# A minibinder for a Rhodocytophaga DUF4296 protein

The target is a DUF4296 domain-containing protein from Rhodocytophaga.

Target sequence: MKKIVIISFLFLLSCGEPDNKPEGLLSKEQMINILTDIHIAEAKANRSQLRSYDSIQVYYKSLEKDVFKKYKVDTTVYKQSYTYYLEHMEVMDEIYTAVVDTLNMREGFSRIE

Its binding site is mostly helical. Tyr82, Leu86, Met89 and Tyr96 provide an aromatic and hydrophobic surface, accompanied by the acidic Glu42, Glu87, Asp93 and Asp101 and the basic Lys79.

Starting binder sequence: NEEKKEEIKEAIKMFDELEKEIEKILEKKLEKGEISEERYETVMAGLRKFKKKLESAKENSPKFSDKEVDTLLLIMRSIQRFFDFED

A model of the two together, with the target as the first chain:
């Protein structure tokens, strides 16, 4: 009885670190590709000749939509996957290390934007 | 070096504001039952871990490579973009 209660407390602590994988979780490789192209799209919109912030944001949103179309990814699935990796920052760090490597190979891209 | 340290200081300042904004969004979602308390706490813990990485980079800036700094700053920009409020 008492030993079972102690084990139950340990399980509760372990369950406090959730692995709530969304259905259809995008892989690290898929996230690397998508996030790289999103940052390129953002840089493209910022380099446009558009004069207003609102116009630049509209243009960015059109480019972002093209990224999701290119990879045939549902934006709901992308948002769920992003949130999952945000909750697992060690994996997010690995993803973004690869994103930085990819962006650096494509010279002329300023990343800190 | 001092330029890198100043860049990280500005990033920490920007992230403090971003974290406050995200917390407000998630608190409203929690009140509406749109997310669980567990999810709220896990996301906020992830953001605090990232802030600690930024603070560590500030304190050890001469030891951080340009790539490591770029990685941190790009993650911060990504978080900001993901939680963009503009309608």
């Amino acid at each position: 009885m008492k030993k079972i209660v102690i084990i139950s407390f340990l399980f509760l602590l372990s369950c406090g670190e959730p692995d709530n994988k969304p259905e259809g979780l995008l892989s690290k490789e898929q996230m690397i590709n998508i996030l790289t192209d999103i940052h390129i799209a953002e840089a493209k919109a910022n380099r446009s000749q558009l004069r207003s912030y609102d116009s630049i944001q509209v243009y960015y949103k059109s480019l972002e939509k093209d990224v999701f179309k290119k990879y045939k990814v549902d934006t709901t699935v992308y948002k769920q996957s992003y949130t999952y990796y945000l909750e697992h920052m060690e994996v997010m760090d690995e993803i973004y290390t690869a994103v930085v490597d990819t962006l650096n190979m494509r010279e002329g891209f300023s990343r800190i934007e | 070096n001092e330029e890198k340290k100043e860049e990280i200081k500005e990033a920490i300042k920007m992230f403090d504001e971003l974290e406050k904004e995200i917390e407000k969004i998630l608190e409203k979602k929690l009140e509406k039952g749109e997310i669980s308390e567990e999810r709220y706490e896990t996301v906020m813990a992830g953001l605090r871990k990232f802030k600690k990485k930024l603070e560590s980079a500030k304190e050890n800036s001469p030891k951080f490579s340009d790539k490591e700094v770029d990685t941190l700053l790009l993650i911060m920009r990504s978080i900001q973009r993901f939680f963009d409020f503009e309608d």

This 87-residue minibinder meets the site with its second and third helices. Each candidate is compared with the reference, the best design up to that point. All structures and outcomes here are computed, and none comes from a binding measurement.

## E7L/L74T

With E7L/L74T, predicted affinity is essentially unchanged. Binder Leu74, in helix 3, rests against target His39 and Tyr96; the smaller threonine keeps Tyr96 and trades His39 for Val100, apparently an even exchange. Binder position 7, in helix 1, has no lasting contact in either form. The starting design remains the reference.

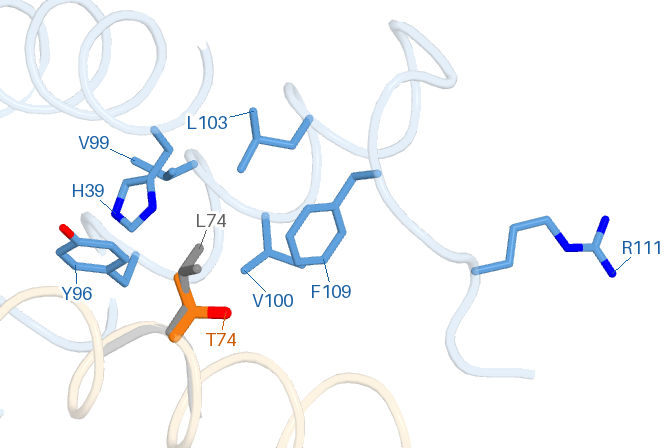
L74T near target His39, Tyr96 and Val100, with the old side chain gray, the new one orange and target residues blue. In every panel, a dashed line is a polar contact in that particular model; the text follows the consensus of the predictions, so the two can differ.

## V43M/L74I

The V43M/L74I candidate ranks lower and is dropped. In binder helix 2, methionine at 43 lies against target Thr83, whereas valine meets Glu87. Binder Ile74 retains target Tyr96 but loses His39 and, unlike threonine, finds no new partner. Either substitution could be responsible.

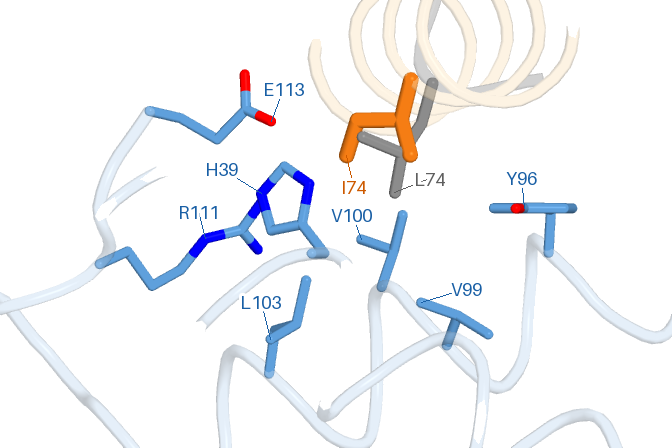
L74I beside target His39, Tyr96 and Val100.

## F64Y/F85W

F64Y/F85W is predicted to bind more tightly and becomes the reference. Binder Phe85, near the end of helix 3, has no stable contact, but tryptophan reaches target Phe68, Thr75, Tyr78 and Lys79. Its larger ring system plausibly covers nonpolar surface that phenylalanine cannot span.

Binder Lys49 also gains contact with target Met89, while loop position 64 stays unengaged. Tryptophan is the likelier source of the gain, although the two substitutions are not tested apart.

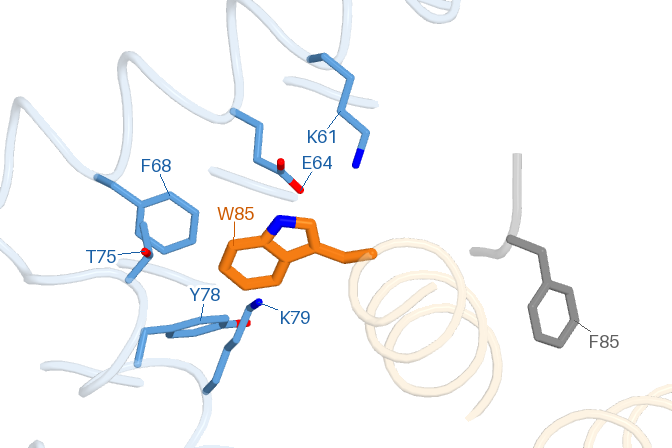
F85W among target Phe68, Thr75, Tyr78 and Lys79, with the old binder overlaid on the new pose.

## E38K/Q80K

Predicted affinity rises with E38K/Q80K, and both lysines are carried forward. Binder Glu38, in helix 2, grazes target Asn20, and lysine only brushes Pro18 and Asn20. Position 80 in binder helix 3 has no steady partner before or after.

Elsewhere, binder Arg81 gains packing against target Glu42 but loses Ile38 and a hydrogen bond to His39, and binder Leu47 leaves target Leu86. These contacts do not explain the gain, though added positive charge may suit the acidic site.

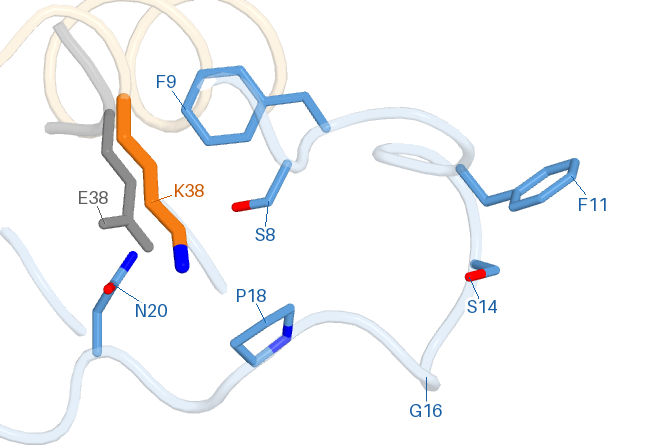
E38K near target Pro18 and Asn20.

## E37W/L73E

E37W/L73E is computed to be unfavorable and is discarded. Binder Leu73, in helix 3, makes no regular contact, but glutamate there sits close to target Glu113, where repulsion is a plausible cost. In helix 2, binder Trp37 loses the glutamate's faint touch on target Ile7, and binder Arg39 no longer rests on target Thr83.

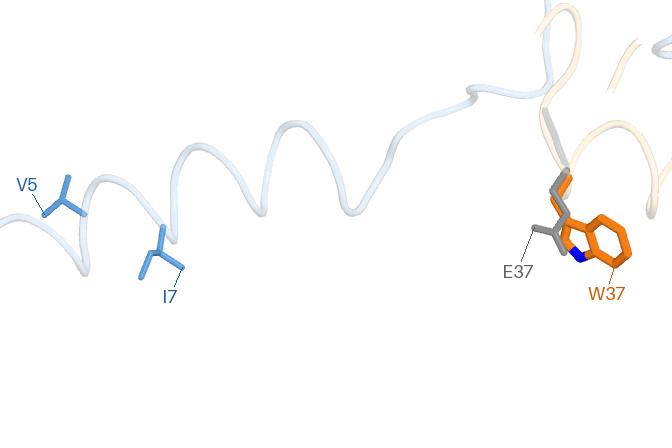
E37W with target Val5 and Ile7.

## E41H/D70R

E41H/D70R ranks level with the reference and is not adopted. Replacing the unengaged Asp70 in binder helix 3, arginine lies against target Val100, hydrogen-bonds to Asn104 and forms a salt bridge with Glu107. The cost of desolvating and ordering a flexible side chain may cancel these gains. Binder position 41, in helix 2, remains without a partner.

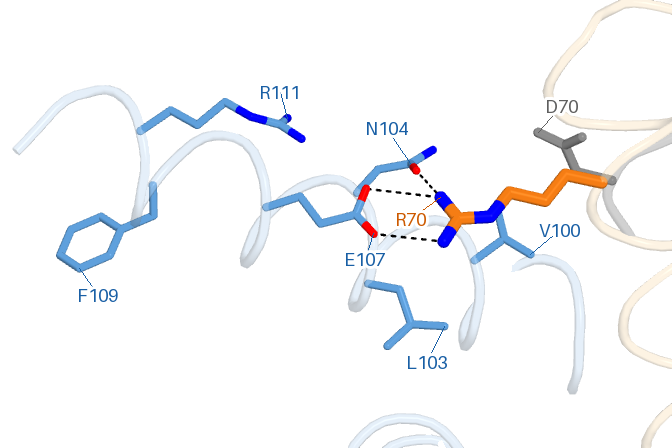
D70R with target Val100, Asn104 and Glu107.

## E7S/E41K

E7S/E41K is computed to be neutral, so the reference stands. Neither binder position holds a contact before or after. Hydrogen bonds appear elsewhere, from binder Thr42 to target Asn20 and from binder Arg81 to target Gln57, without evident benefit.

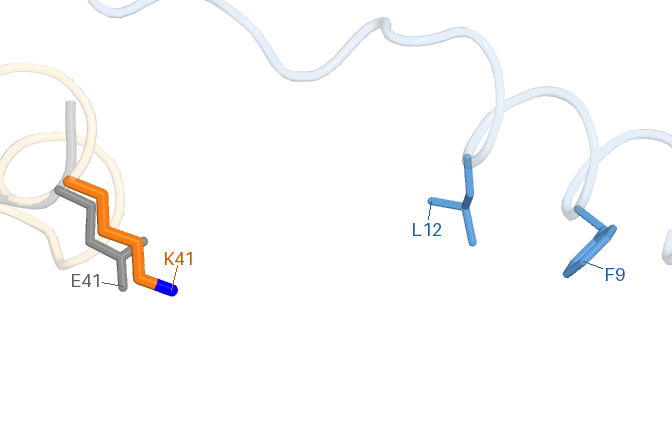
E41K with target Phe9 and Leu12.

## K53M/S78A

Predicted affinity falls sharply with K53M/S78A, which is rejected. Binder Ser78, in helix 3, hydrogen-bonds to target Tyr82 and Tyr96. Alanine preserves the backbone bond to Tyr82 and the packing against Tyr96, but has no hydroxyl for the side-chain bonds. Neighboring binder Ile79 also loses its backbone bond to Tyr82.

In helix 2, methionine replaces the salt bridge from binder Lys53 to target Asp93 with packing against Met89 and Asp93. New contacts from binder Lys38, Leu74 and Arg77 do not compensate. The disrupted bonding to the tyrosines is a likely cause, but K53M may contribute.

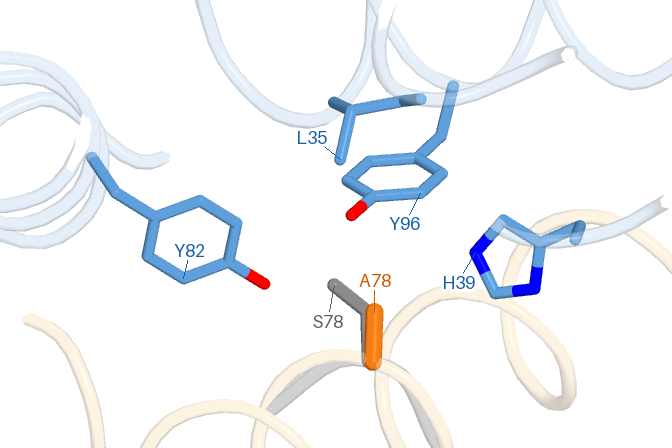
S78A with target Leu35, His39, Tyr82 and Tyr96.

## R39Y/K53N

R39Y/K53N is expected to bind about as well as the reference, which is retained. Two salt bridges from helix 2 disappear: binder Arg39 to target Glu87, and binder Lys53 to target Asp93. The tyrosine keeps only target Thr83, and the asparagine just skims Met89.

The pose shifts, with binder Phe82 gaining target Tyr78, binder Trp85 losing target Phe68, and further contacts to target Glu87 lapsing. Both bridges appear dispensable in this arrangement.

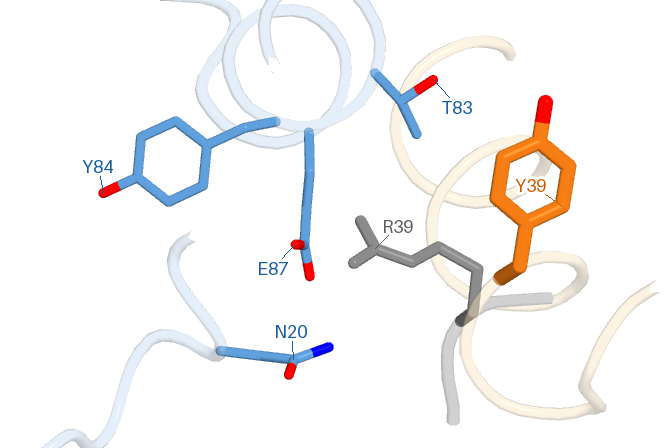
R39Y near target Thr83, Tyr84 and Glu87.

## K38S/E41K

K38S/E41K leaves the ranking much as it is and is not kept. Serine gives up the glancing contacts of binder Lys38 with target Pro18 and Asn20, and binder Lys41 finds no partner. Those light contacts seem to matter little, although the new lysine could be making up for the lost charge.

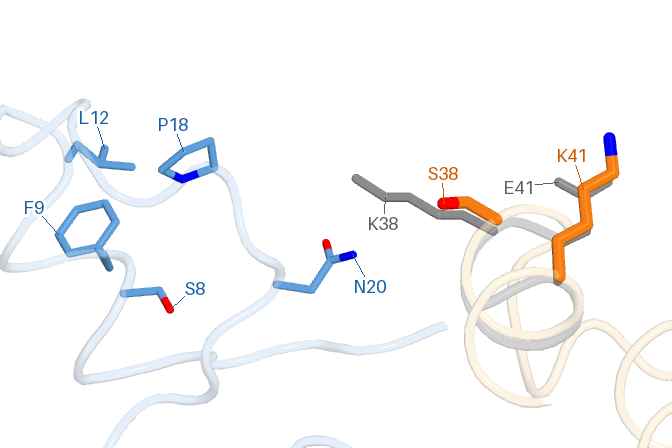
K38S/E41K with target Phe9, Leu12, Pro18 and Asn20.

## T71E/I79L

T71E/I79L is expected to be a much weaker binder and is set aside. Binder Thr71, in helix 3, rests on target Tyr96. Glutamate adds contact with Val100 and a hydrogen bond to Thr97, but brings its negative charge close to target Asp93.

Leucine at binder position 79 keeps the backbone bond to target Tyr82 and the contact with Leu86, and now also leans on Tyr82. Binder Arg39 and Thr42 lose their polar links to target Glu87, while binder Asp87 gains a salt bridge to target Lys79. Repulsion may outweigh the additions, though leucine's different shape could also unsettle the fit.

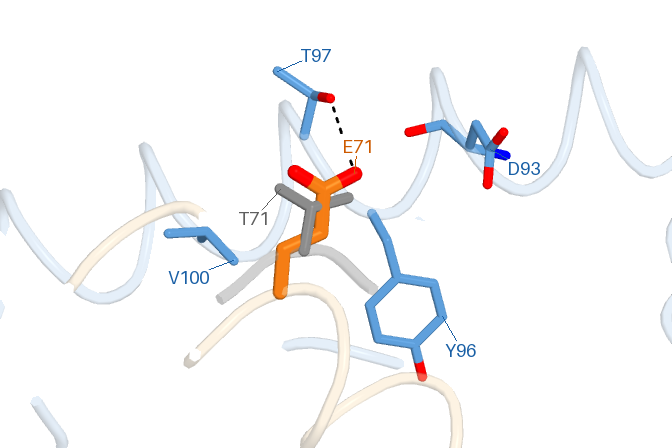
T71E among target Asp93, Tyr96, Thr97 and Val100.

## E41I/K53E

Predicted affinity holds steady with E41I/K53E, and the reference is unchanged. Reversing the charge of binder Lys53 removes its salt bridge to target Asp93, and neither new side chain engages the target. Binder Lys38 settles against target Pro18. This tolerance at 53 points toward S78A as the main liability in K53M/S78A.

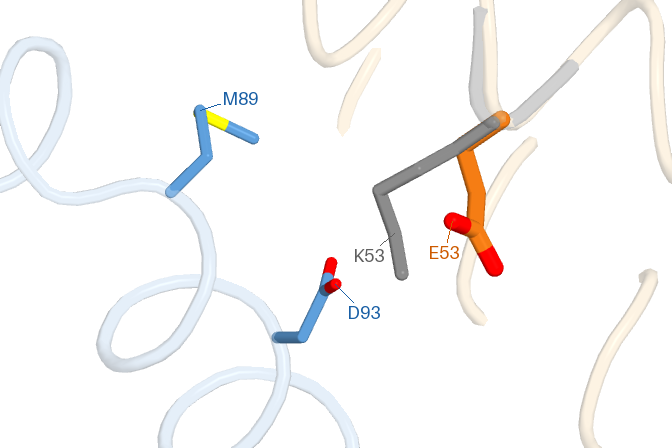
K53E with target Met89 and Asp93.

## V43I/L73S

The V43I/L73S candidate ranks alongside the reference without replacing it. Isoleucine at binder position 43 keeps valine's contact with target Glu87 and extends to Thr83, while binder Arg81 loses packing against target Glu42. Binder Ser73, like leucine, has no partner, suggesting that any penalty from glutamate there reflects charge more than the loss of leucine.

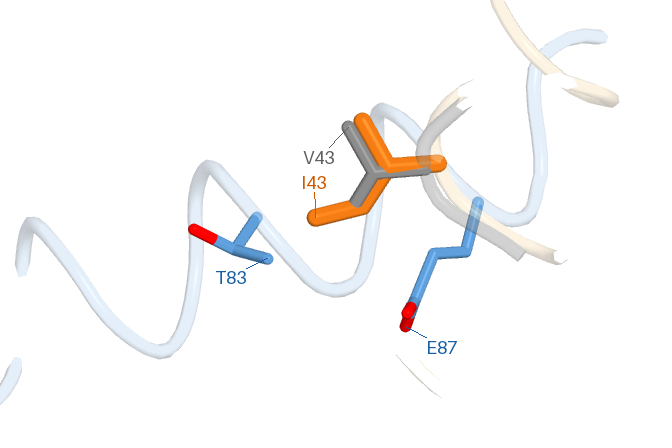
V43I beside target Thr83 and Glu87.

## T71V/E86L

T71V/E86L makes no clear difference to predicted binding and is not carried forward. Binder Val71 keeps target Tyr96 and adds Thr97 and Val100, as glutamate does, but brings no charge toward Asp93. This supports repulsion as an explanation for T71E/I79L. At the end of helix 3, leucine exchanges the salt bridge between binder Glu86 and target Lys79 for packing against that lysine.

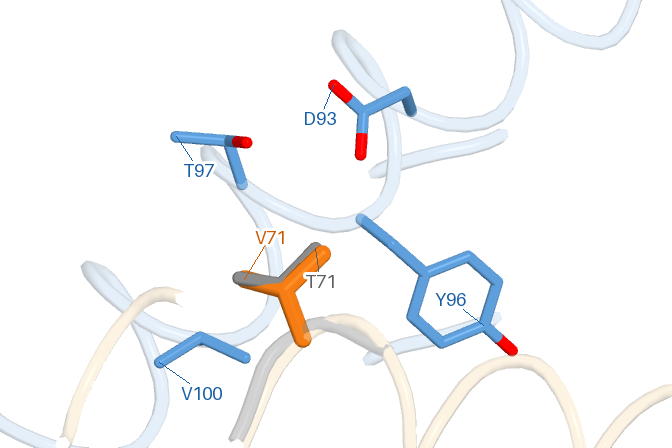
T71V among target Asp93, Tyr96, Thr97 and Val100.

## F50L/E86M

F50L/E86M is predicted to bind more weakly, so the reference stays. In helix 2, binder Leu50 retains phenylalanine's contact with target Met89 and adds Asp93, a poor match for a nonpolar group. Binder Met86 loses the salt bridge to target Lys79 and, unlike leucine, puts nothing in its place.

Binder Ile75 and Arg81 gain contacts, while Thr42 loses its hydrogen bond to target Glu87. The cost could lie in the missing aromatic ring, the lost lysine contact or both.

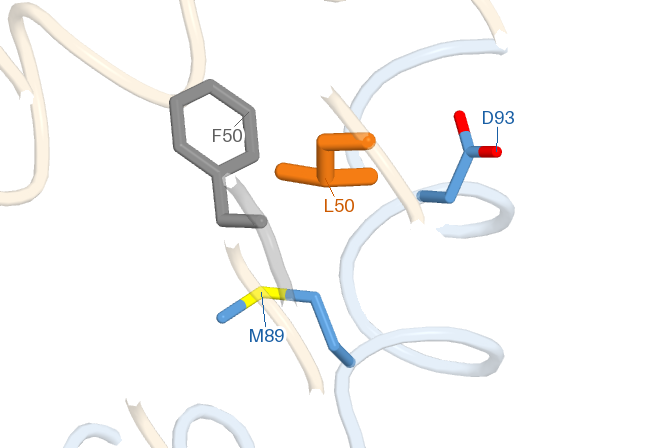
F50L beside target Met89 and Asp93.

## R39W/E41R

The computed effect of R39W/E41R is neutral, and neither substitution is kept. Binder Trp39 rests on and hydrogen-bonds to target Thr83 but lacks arginine's bridge to Glu87. That target glutamate also loses contacts from binder Thr42 and Val43, yet gains a salt bridge from binder Lys49, which may compensate. Binder Arg41 stays unengaged.

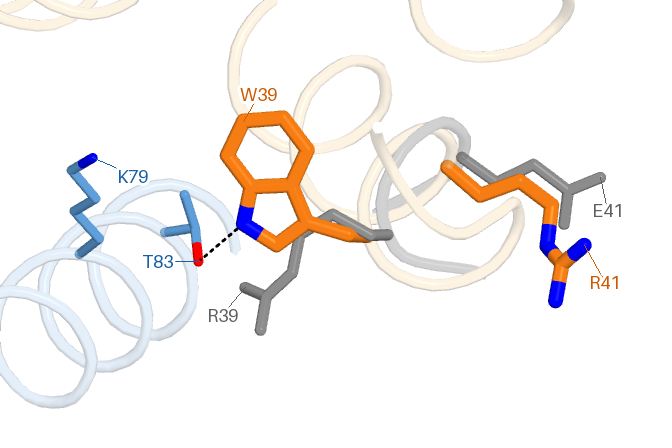
R39W/E41R with target Lys79 and Thr83, the old binder overlaid on the new pose.

## D70E/F82K

D70E/F82K ranks far lower and is rejected. Binder Phe82, in helix 3, lies against target Lys79 and Tyr82; lysine keeps only Tyr82. Nearby, binder Trp85 loses target Phe68 and Thr75, and the hydrogen bond from binder Thr42 to target Glu87 also goes.

Binder Glu70 gains contact with target Val100, and its share in the outcome is unresolved. The likelier explanation is that a flexible, charged chain at 82 cannot replace a ring that both covers the target and helps seat the tryptophan.

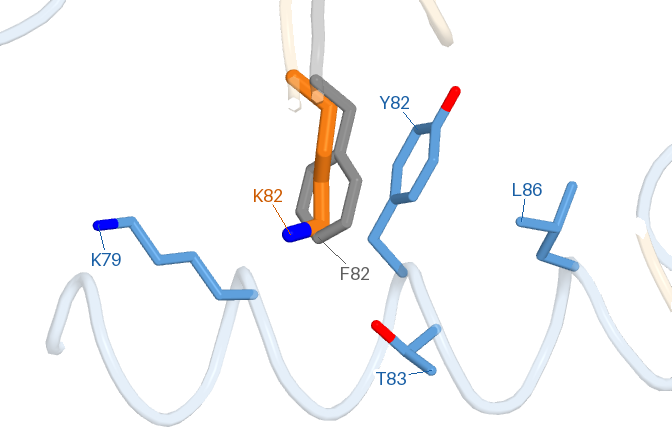
F82K among target Lys79, Tyr82, Thr83 and Leu86.

## The final design: E38K/F64Y/Q80K/F85W

The best design combines F64Y/F85W with E38K/Q80K. It ranks far higher than the start, and its interface is predicted with confidence.

Final binder sequence: NEEKKEEIKEAIKMFDELEKEIEKILEKKLEKGEISEKRYETVMAGLRKFKKKLESAKENSPKYSDKEVDTLLLIMRSIKRFFDWED

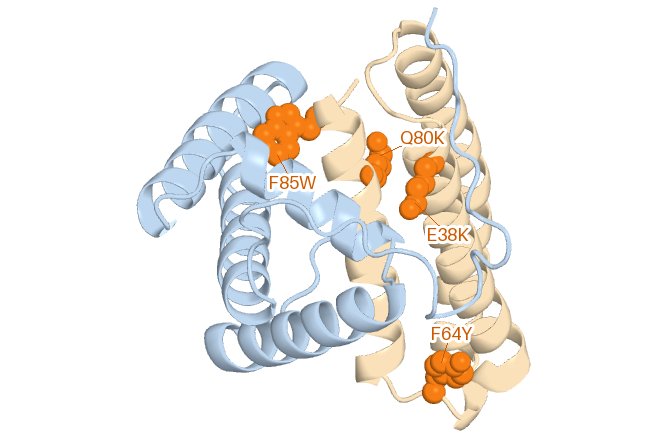
The final complex, with the target pale blue, the binder pale orange and side chains that differ from the start as orange spheres.

## What this target wants from a binder

The predictions favor an interface carried by binder helix 3. They point to a small hydroxyl side chain at 78 to bond with target Tyr82 and Tyr96, an aromatic ring at 82 against target Lys79 and Tyr82, and tryptophan at 85 to reach target Phe68, Thr75 and Tyr78. Because substitutions come in pairs, these assignments are inferences.

In support, the favored binder keeps nonpolar Leu74, Ile75, Ile79 and Phe83, an uncharged residue at 71, Arg81 paired with target Glu42, and a residue at 86 that engages target Lys79. Helix 2 supplies Phe50 against target Met89 and valine or isoleucine at 43, while its salt bridges from 39 and 53 appear replaceable. Lysines at binder positions 38 and 80 are favored together, but added positive charge at 41 or 70 brings no evident gain.

The predictions argue against acidic residues at binder positions 71 and 73, near the target's own carboxylates, and against giving up the hydroxyl at 78 or the ring at 82.